The surface this binder covers has two parts: a polar patch of arginine, histidine and asparagine side chains, and a proline-rich loop that also carries a phenylalanine, an isoleucine and a glutamate. It belongs to a WbuC cupin domain-containing protein, a cupin fold metalloprotein from Lentisphaerota.

Target sequence: MKIIDHEKLEELGALAVQAPRKRTHCNLHESLDAPIQRLCVTGEKETVFPPHRHRDKWELSVILKGRASVYIYHEDGSVKESFEMIPGGEALSAIEIPEGIWHNYVFRESGTTLLEVKKGPFTPIAPEDTAPFAGVKPA

Starting minibinder, 67 residues: MLKFKSEEKFEAFGRKHPEIRAFYRKEYNRTAAGTGESFEEYLERAAILVAEVDDQFAEPEFFEEAQ

The two are predicted to dock like this:
């Protein structure tokens, strides 16, 4: 049994603040071979998430703490859509991004945590599936 | 953006993650072979990108922030 409670979210927040990259993660999946990948990612406003796509994988993201923006891009790098994510609020609690869709996240508060669920098994991202454009950065 | 701490650390990353190296060998042959870029050059930039996207591979022993 794996539990993500308030104490765990606070622990992840403290680890992210202390990390050189201002980011940490917690894997819930047993291994990279798992048929469904499940992990938490915790970060800061300074955290940079490069725009990318997964050609053959959907990605479900659920915000557990804090506030984030998700950006969807056209192939030319212009913003197609954006959404705000806030737990249990007027904004989105979750978003599922279809395969092939260019996206990134921008964390808007310290200790923001997303639970990410992706089709497995793990495959590394190919360079052509990372954007040559800068994307939206933290404010 | 991440960069490898040294050439030795880049080489060590490939030894620790042989499945990632094998995946990128296939991708290199499919996309970048014949462009003048060597496999090692391709692997280095691809490894940085996988670490940027997936934090479990952004291991502090191999990477630091670029200035």

Nothing here is measured; all structures and changes in binding are a model's predictions. Each mutant is made from, and compared with, the incumbent, the best binder design so far.

Q: Binder loop residue Asp54 grazes target Phe122, while its neighbor Asp55 forms salt bridges with target Arg21 and Arg23 and a hydrogen bond with His25. Does predicted binding rise after Asp54Ser + Asp55His?

A: No, it stays about flat, and the incumbent remains. Ser54 rests against Phe122, and His55 contacts Arg23 and His25, hydrogen-bonding to the arginine. These gains may offset the lost salt bridges.

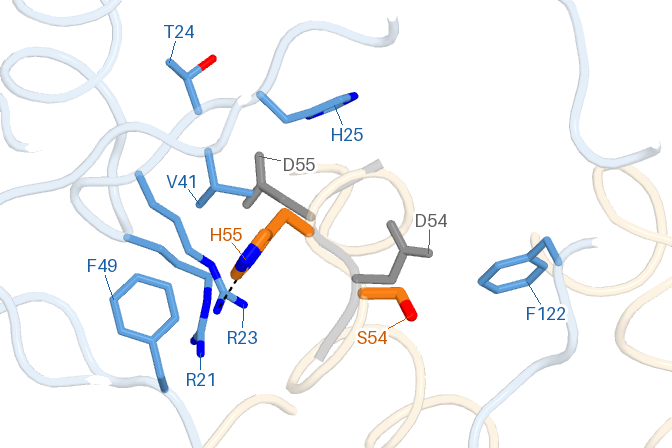
Asp54Ser + Asp55His, with old side chains in gray, new ones in orange, and target residues, including Arg21, Arg23, His25 and Phe122, in blue. These views use one predicted model apiece and draw its polar contacts as dashes; the text goes by what most predictions agree on, which may be fewer bonds.

Q: Glu27, in the binder's second helix, sits near the like-charged target Glu128. Is Glu27Asp predicted to bind more tightly or more loosely?

A: Neither, so Glu27 stays. The shorter acid is no longer close to Glu128, but it only brushes target Ala126 and Pro127, which probably adds little.

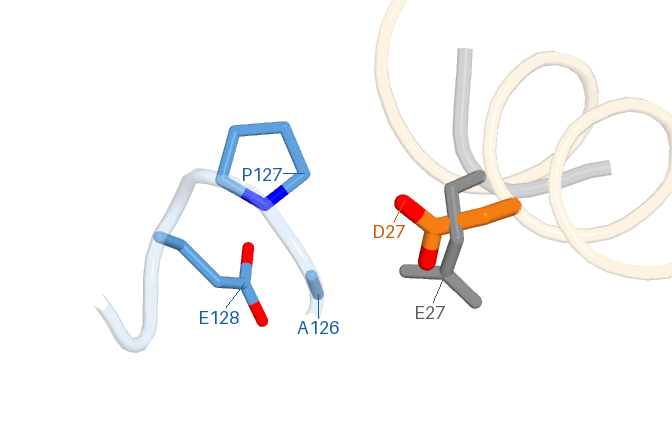
Glu27Asp beside target Ala126, Pro127 and Glu128.

Q: Tyr42, in the binder's third helix, lies against target Pro127, and binder loop residue Ala58 against target Arg21. Is Tyr42Leu + Ala58Gly a stronger binder?

A: No, it is predicted to be weaker, and it cannot be placed on the target with confidence. Losing the aromatic ring or loosening the loop with glycine could be responsible.

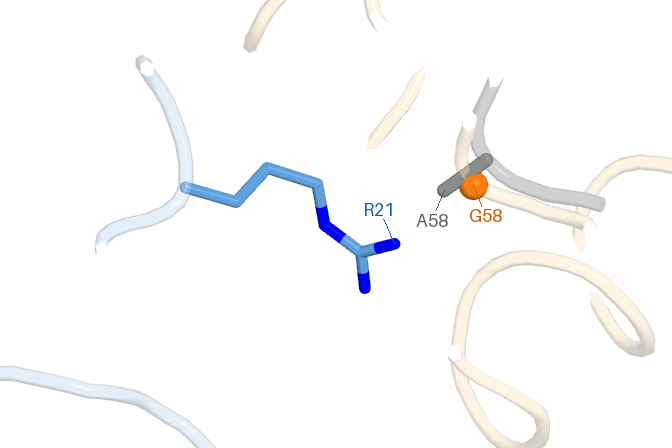
Ala58Gly beside target Arg21.

Q: Does predicted binding rise when Tyr42Met alone replaces the ring that meets target Pro127?

A: No, it falls, again without a reliable bound structure. Aromatic rings stack well on proline, and a flexible methionine may be a poor stand-in.

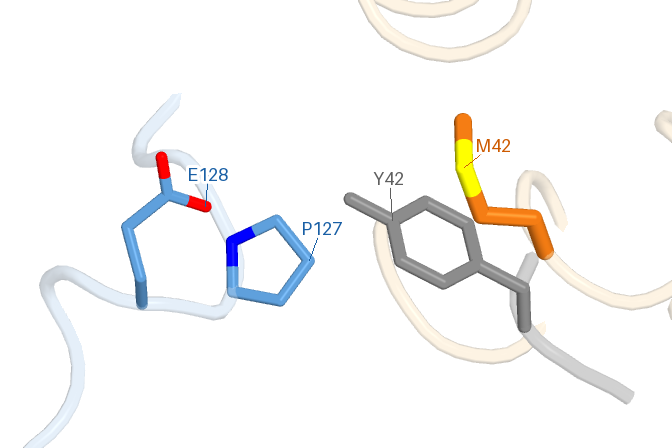
Tyr42Met with target Pro127 and Glu128.

Q: Binder Asp54 has only a glancing contact with target Phe122. Is Asp54Ser by itself tighter or looser than the incumbent?

A: Neither; predicted affinity is about equal, and the substitution is dropped. Serine meets Phe122 but presumably buries too little of it to matter.

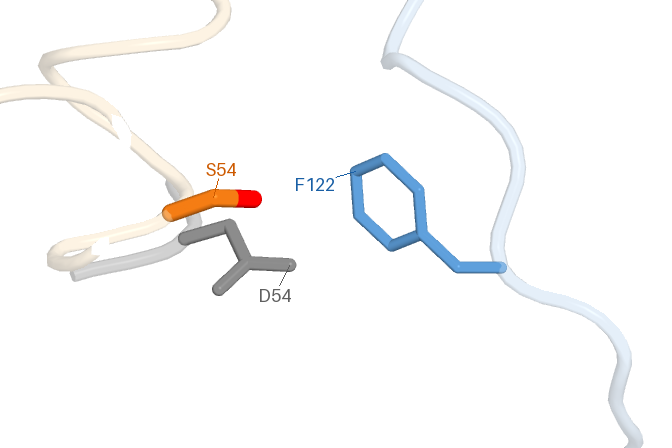
Asp54Ser next to target Phe122.

Q: Ala46, in the binder's third helix, also touches target Pro127. Does Ala46Glu make a stronger binder?

A: No, computed binding is weaker, and the binder's position is uncertain. A larger, charged side chain probably fits badly against the nonpolar proline ring.

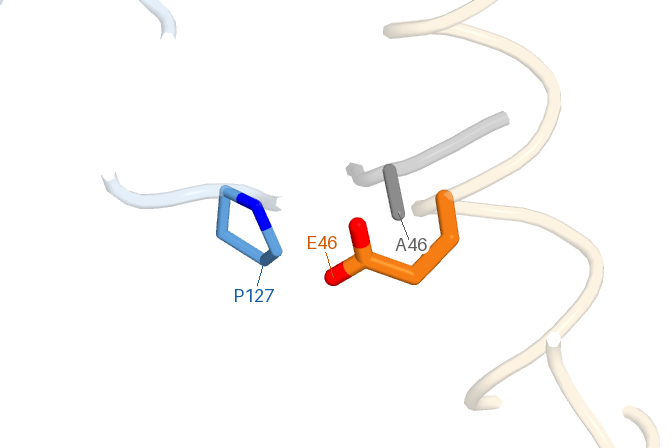
Ala46Glu next to target Pro127.

Q: Binder Glu27, Tyr42 and Asp54 lie by target Glu128, Pro127 and Phe122, respectively. Does predicted binding rise after Glu27Asn + Tyr42Trp + Asp54Ile?

A: No, it falls. With three substitutions and no dependable model of the complex, the cause cannot be assigned.

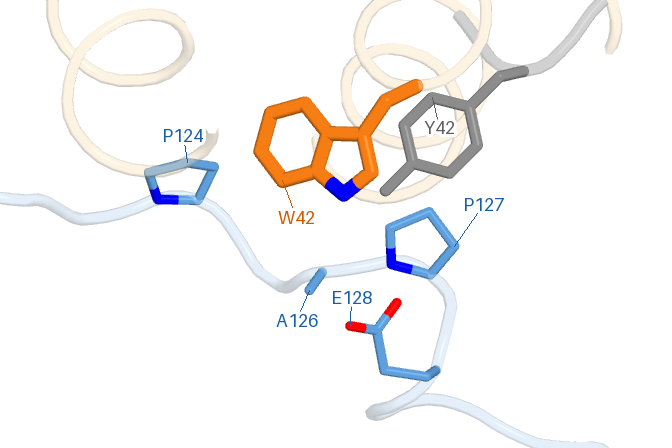
Tyr42Trp with target Pro124, Ala126, Pro127 and Glu128.

Q: Binder Tyr42 meets target Pro127, while binder loop residue Phe57 leans on target Phe122 and Asp54 skims it. Is Tyr42Arg + Asp54Pro + Phe57Leu tighter or looser?

A: Looser, by prediction, with no trustworthy contacts to inspect. Removing two aromatic rings could hurt, as could constraining the loop with proline.

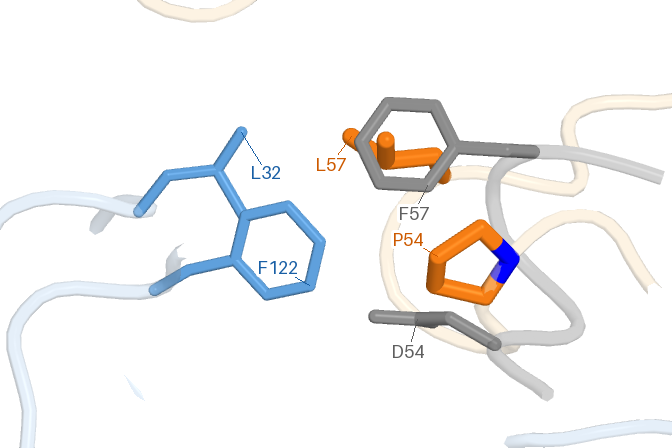
Asp54Pro + Phe57Leu with target Leu32 and Phe122.

Q: Val53, in the binder's third helix, nestles against target His52 and Ile125, and binder Glu27 neighbors target Glu128. Is Glu27Trp + Val53Ile a stronger binder?

A: No, it is modelled as weaker, and its placement is unresolved. Both substitutions add bulk, so crowding at either site is possible.

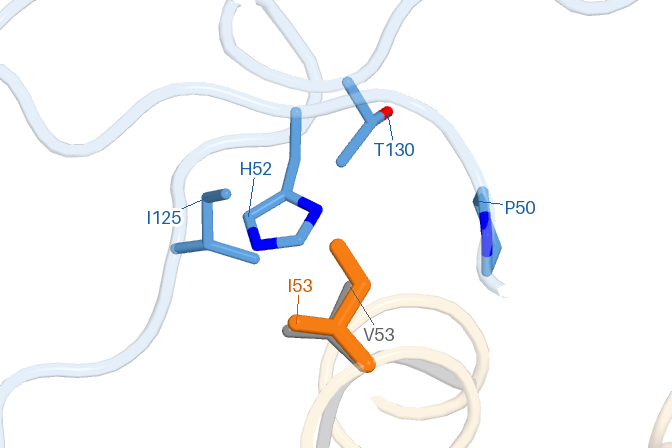
Val53Ile among target Pro50, His52, Ile125 and Thr130.

Q: Leu49, in the binder's third helix, touches target Thr130 and shares Pro127 with binder Tyr42; binder Asp54 grazes target Phe122. Does predicted binding rise after Tyr42Val + Leu49Phe + Asp54Glu?

A: No, it falls, and the starting design is still the incumbent. The complex is too uncertain to interpret, though every mutant lacking Tyr42 has fared worse.

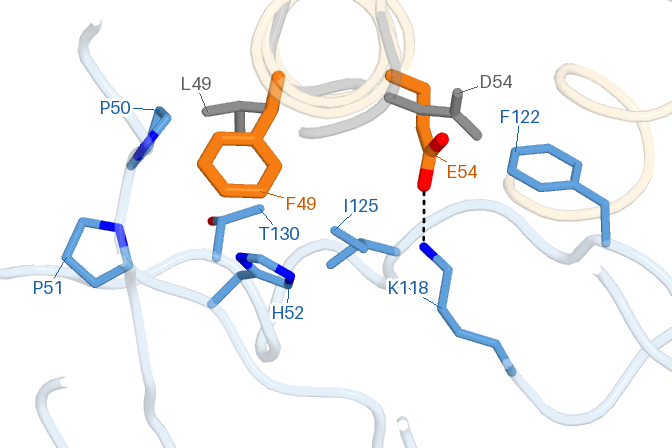
Leu49Phe + Asp54Glu with target residues including His52, Lys118, Phe122 and Thr130.

Q: Glu52, in the binder's third helix, forms a salt bridge with target Arg21, and binder Asp54 hardly reaches target Phe122. Is Glu52Leu + Asp54Tyr tighter or looser?

A: Tighter in the prediction, and it becomes the incumbent. The backbone of Leu52 hydrogen-bonds to target Arg21 and Arg23, Tyr54 lies against target Phe122 and Ile125, and binder Phe57 gains target Leu32. A ring probably suits that nonpolar patch better than an acid does, but either substitution could account for the gain.

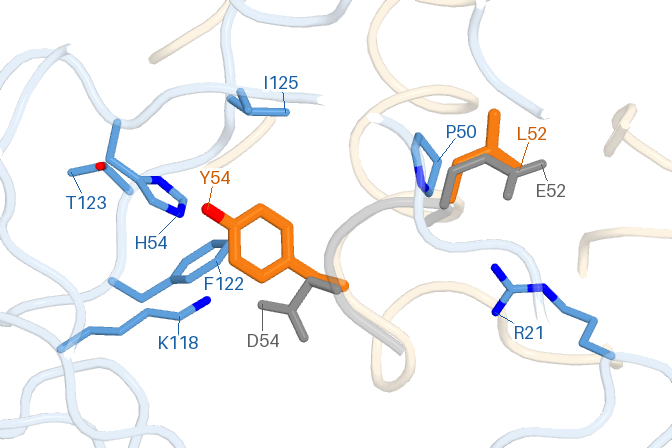
Glu52Leu + Asp54Tyr with target residues including Arg21, His54, Phe122 and Ile125.

Q: Glu19, in the binder's second helix, just brushes target Leu32. Is Glu19Arg a stronger binder?

A: Yes, it is predicted to be stronger and is carried forward. Arg19 lies along Leu32, hydrogen-bonds to its backbone and forms a salt bridge with target Asp33. Its reach and positive charge likely explain the gain.

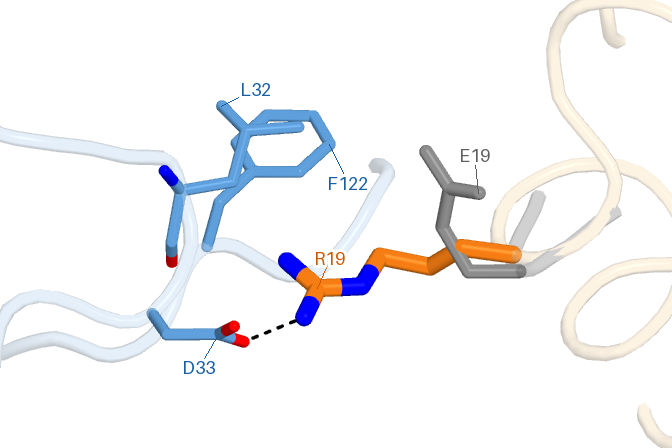
Glu19Arg with target Leu32, Asp33 and Phe122.

Q: Binder Arg19 now holds target Leu32 and Asp33. Phe23, on the same helix, touches target Pro124, and binder loop residue Gln56 contacts target His25 and hydrogen-bonds to Asn27. Does predicted binding rise after Arg19Glu + Phe23Trp + Gln56Glu?

A: Yes, it rises, and all three are kept. The restored Glu19 has no steady contact, Glu56 retains glutamine's partners, and Trp23 spreads across target Thr123, Pro124, Ile125 and Ala126. The broader ring may outweigh the loss of Arg19, though its effect is not isolated.

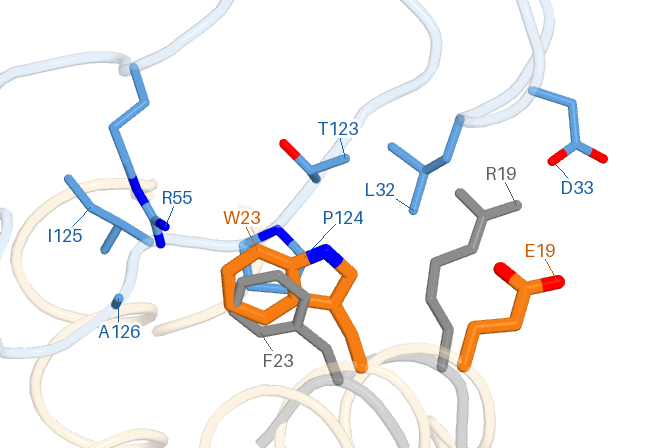
Arg19Glu + Phe23Trp with target Leu32, Asp33, Arg55 and Thr123 through Ala126.

Q: In this incumbent, binder Glu27 forms a salt bridge with target Arg55 while remaining near Glu128. Is Glu27Tyr tighter or looser?

A: Far looser, as computed. Tyr27 contacts target Pro124 and Ala126 and hydrogen-bonds to the Pro124 backbone, but the salt bridge is gone. Binder Trp23 also loses target Ile125 and Ala126, and binder Val53 loses target His52. The tyrosine seems to compete with Trp23 for the same loop, so its new contacts come at the expense of existing ones.

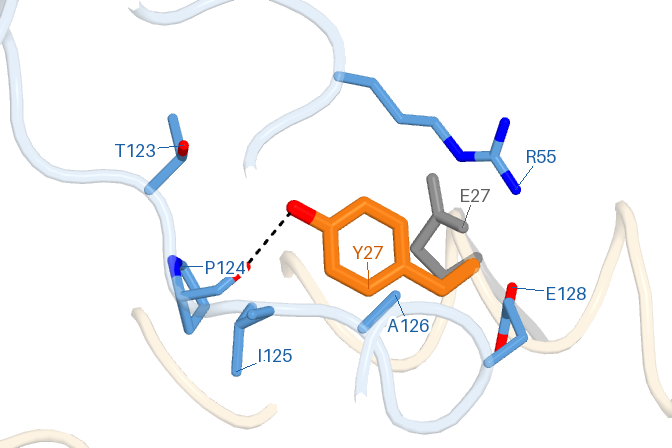
Glu27Tyr with target residues including Arg55, Pro124, Ala126 and Glu128.

Q: Val50, in the binder's third helix, rests on target Pro124. Is Val50Met a stronger binder?

A: Yes, predicted binding is stronger, and this mutant takes over. Met50 reaches both Pro124 and target Ile125, although binder Val53 gives up Ile125. The longer, flexible side chain probably fills this space better.

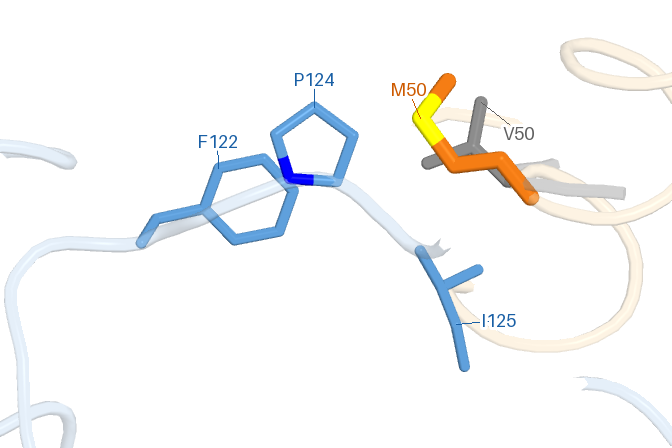
Val50Met with target Phe122, Pro124 and Ile125.

Q: Binder Tyr54 now touches target His54, Phe122, Pro124 and Ile125. Does predicted binding rise after Tyr54Met?

A: No, it falls. Methionine keeps the other partners but loses target His54, suggesting that the tyrosine ring spans this site better.

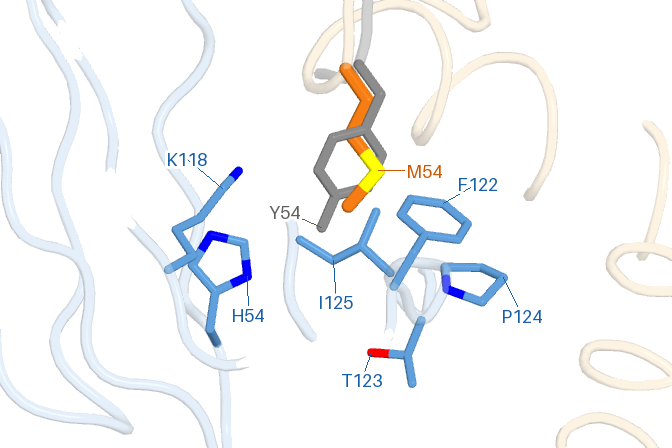
Tyr54Met with target residues including His54, Phe122, Pro124 and Ile125.

Q: Leu2, in the binder's first strand, lies against target Arg21, and binder Glu56 engages target His25 and Asn27. Is Leu2Ser + Glu56Asp tighter or looser?

A: It is predicted to be much looser. Ser2 makes no lasting contact, and although Asp56 hydrogen-bonds to both His25 and Asn27, binder Asp55 loses its bond to His25 and binder Met50 loses target Ile125. Either uncovering Arg21 or rearranging the hydrogen bonds could be costly.

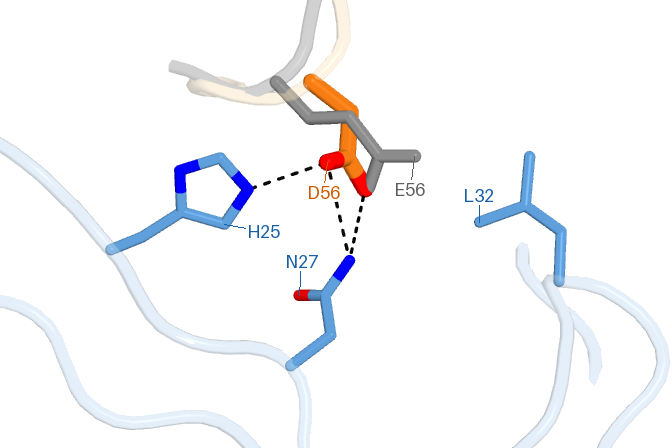
Glu56Asp with target His25, Asn27 and Leu32.

Q: Binder Glu56 sits against target His25 and hydrogen-bonds to Asn27. Is Glu56Arg a stronger binder?

A: No, modelled binding is weaker, so Glu56 stays. Arginine still touches His25 but loses the bond to Asn27, perhaps because its side chain cannot accept a hydrogen bond as glutamine, glutamate and aspartate can.

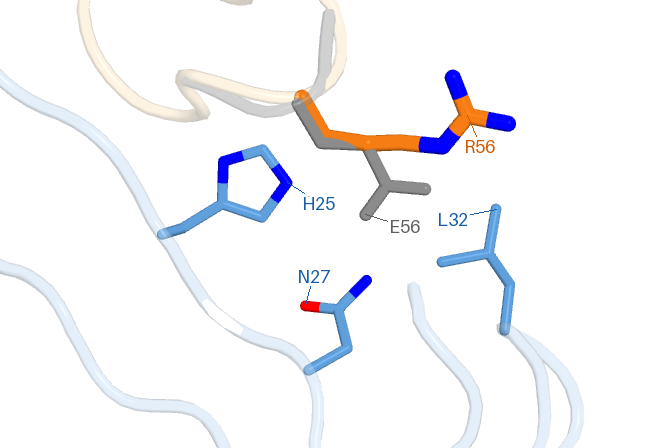
Glu56Arg with target His25, Asn27 and Leu32.

The best design overall is Phe23Trp + Val50Met + Glu52Leu + Asp54Tyr + Gln56Glu. It is predicted to bind far better than the start, and its interface is modelled with confidence.

Final sequence: MLKFKSEEKFEAFGRKHPEIRAWYRKEYNRTAAGTGESFEEYLERAAILMALVYDEFAEPEFFEEAQ

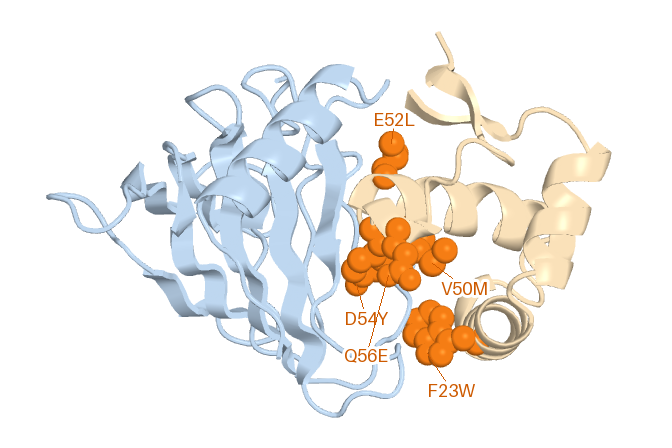
The final complex, with the target pale blue, the binder pale orange, and side chains that differ from the start as orange spheres.

Against this target, the predictions favor aromatic and nonpolar cover for the loop from Phe122 to Pro127. Binder Trp23, Tyr24, Met50 and Tyr54 gather around target Pro124 and Ile125, and binder Phe57 meets target Phe122. Target Pro127 is held by the binder's aromatic Tyr42, small Ala46 and aliphatic Leu49.

On the polar patch, they favor hydrogen-bond acceptors. Binder Asp55 pairs with target Arg21 and Arg23, although histidine appears tolerated there, and the backbone of binder residues 51 to 53 bonds to the same arginines. Binder Glu56 reaches target Asn27, while nonpolar binder Leu2 covers Arg21.

The predictions disfavor replacing binder Tyr42 or Tyr54, or placing glutamate at binder position 46, a bulky ring at 27 or arginine at 56. Shortening the binder side chains at 2 and 56 together is also predicted to be very costly.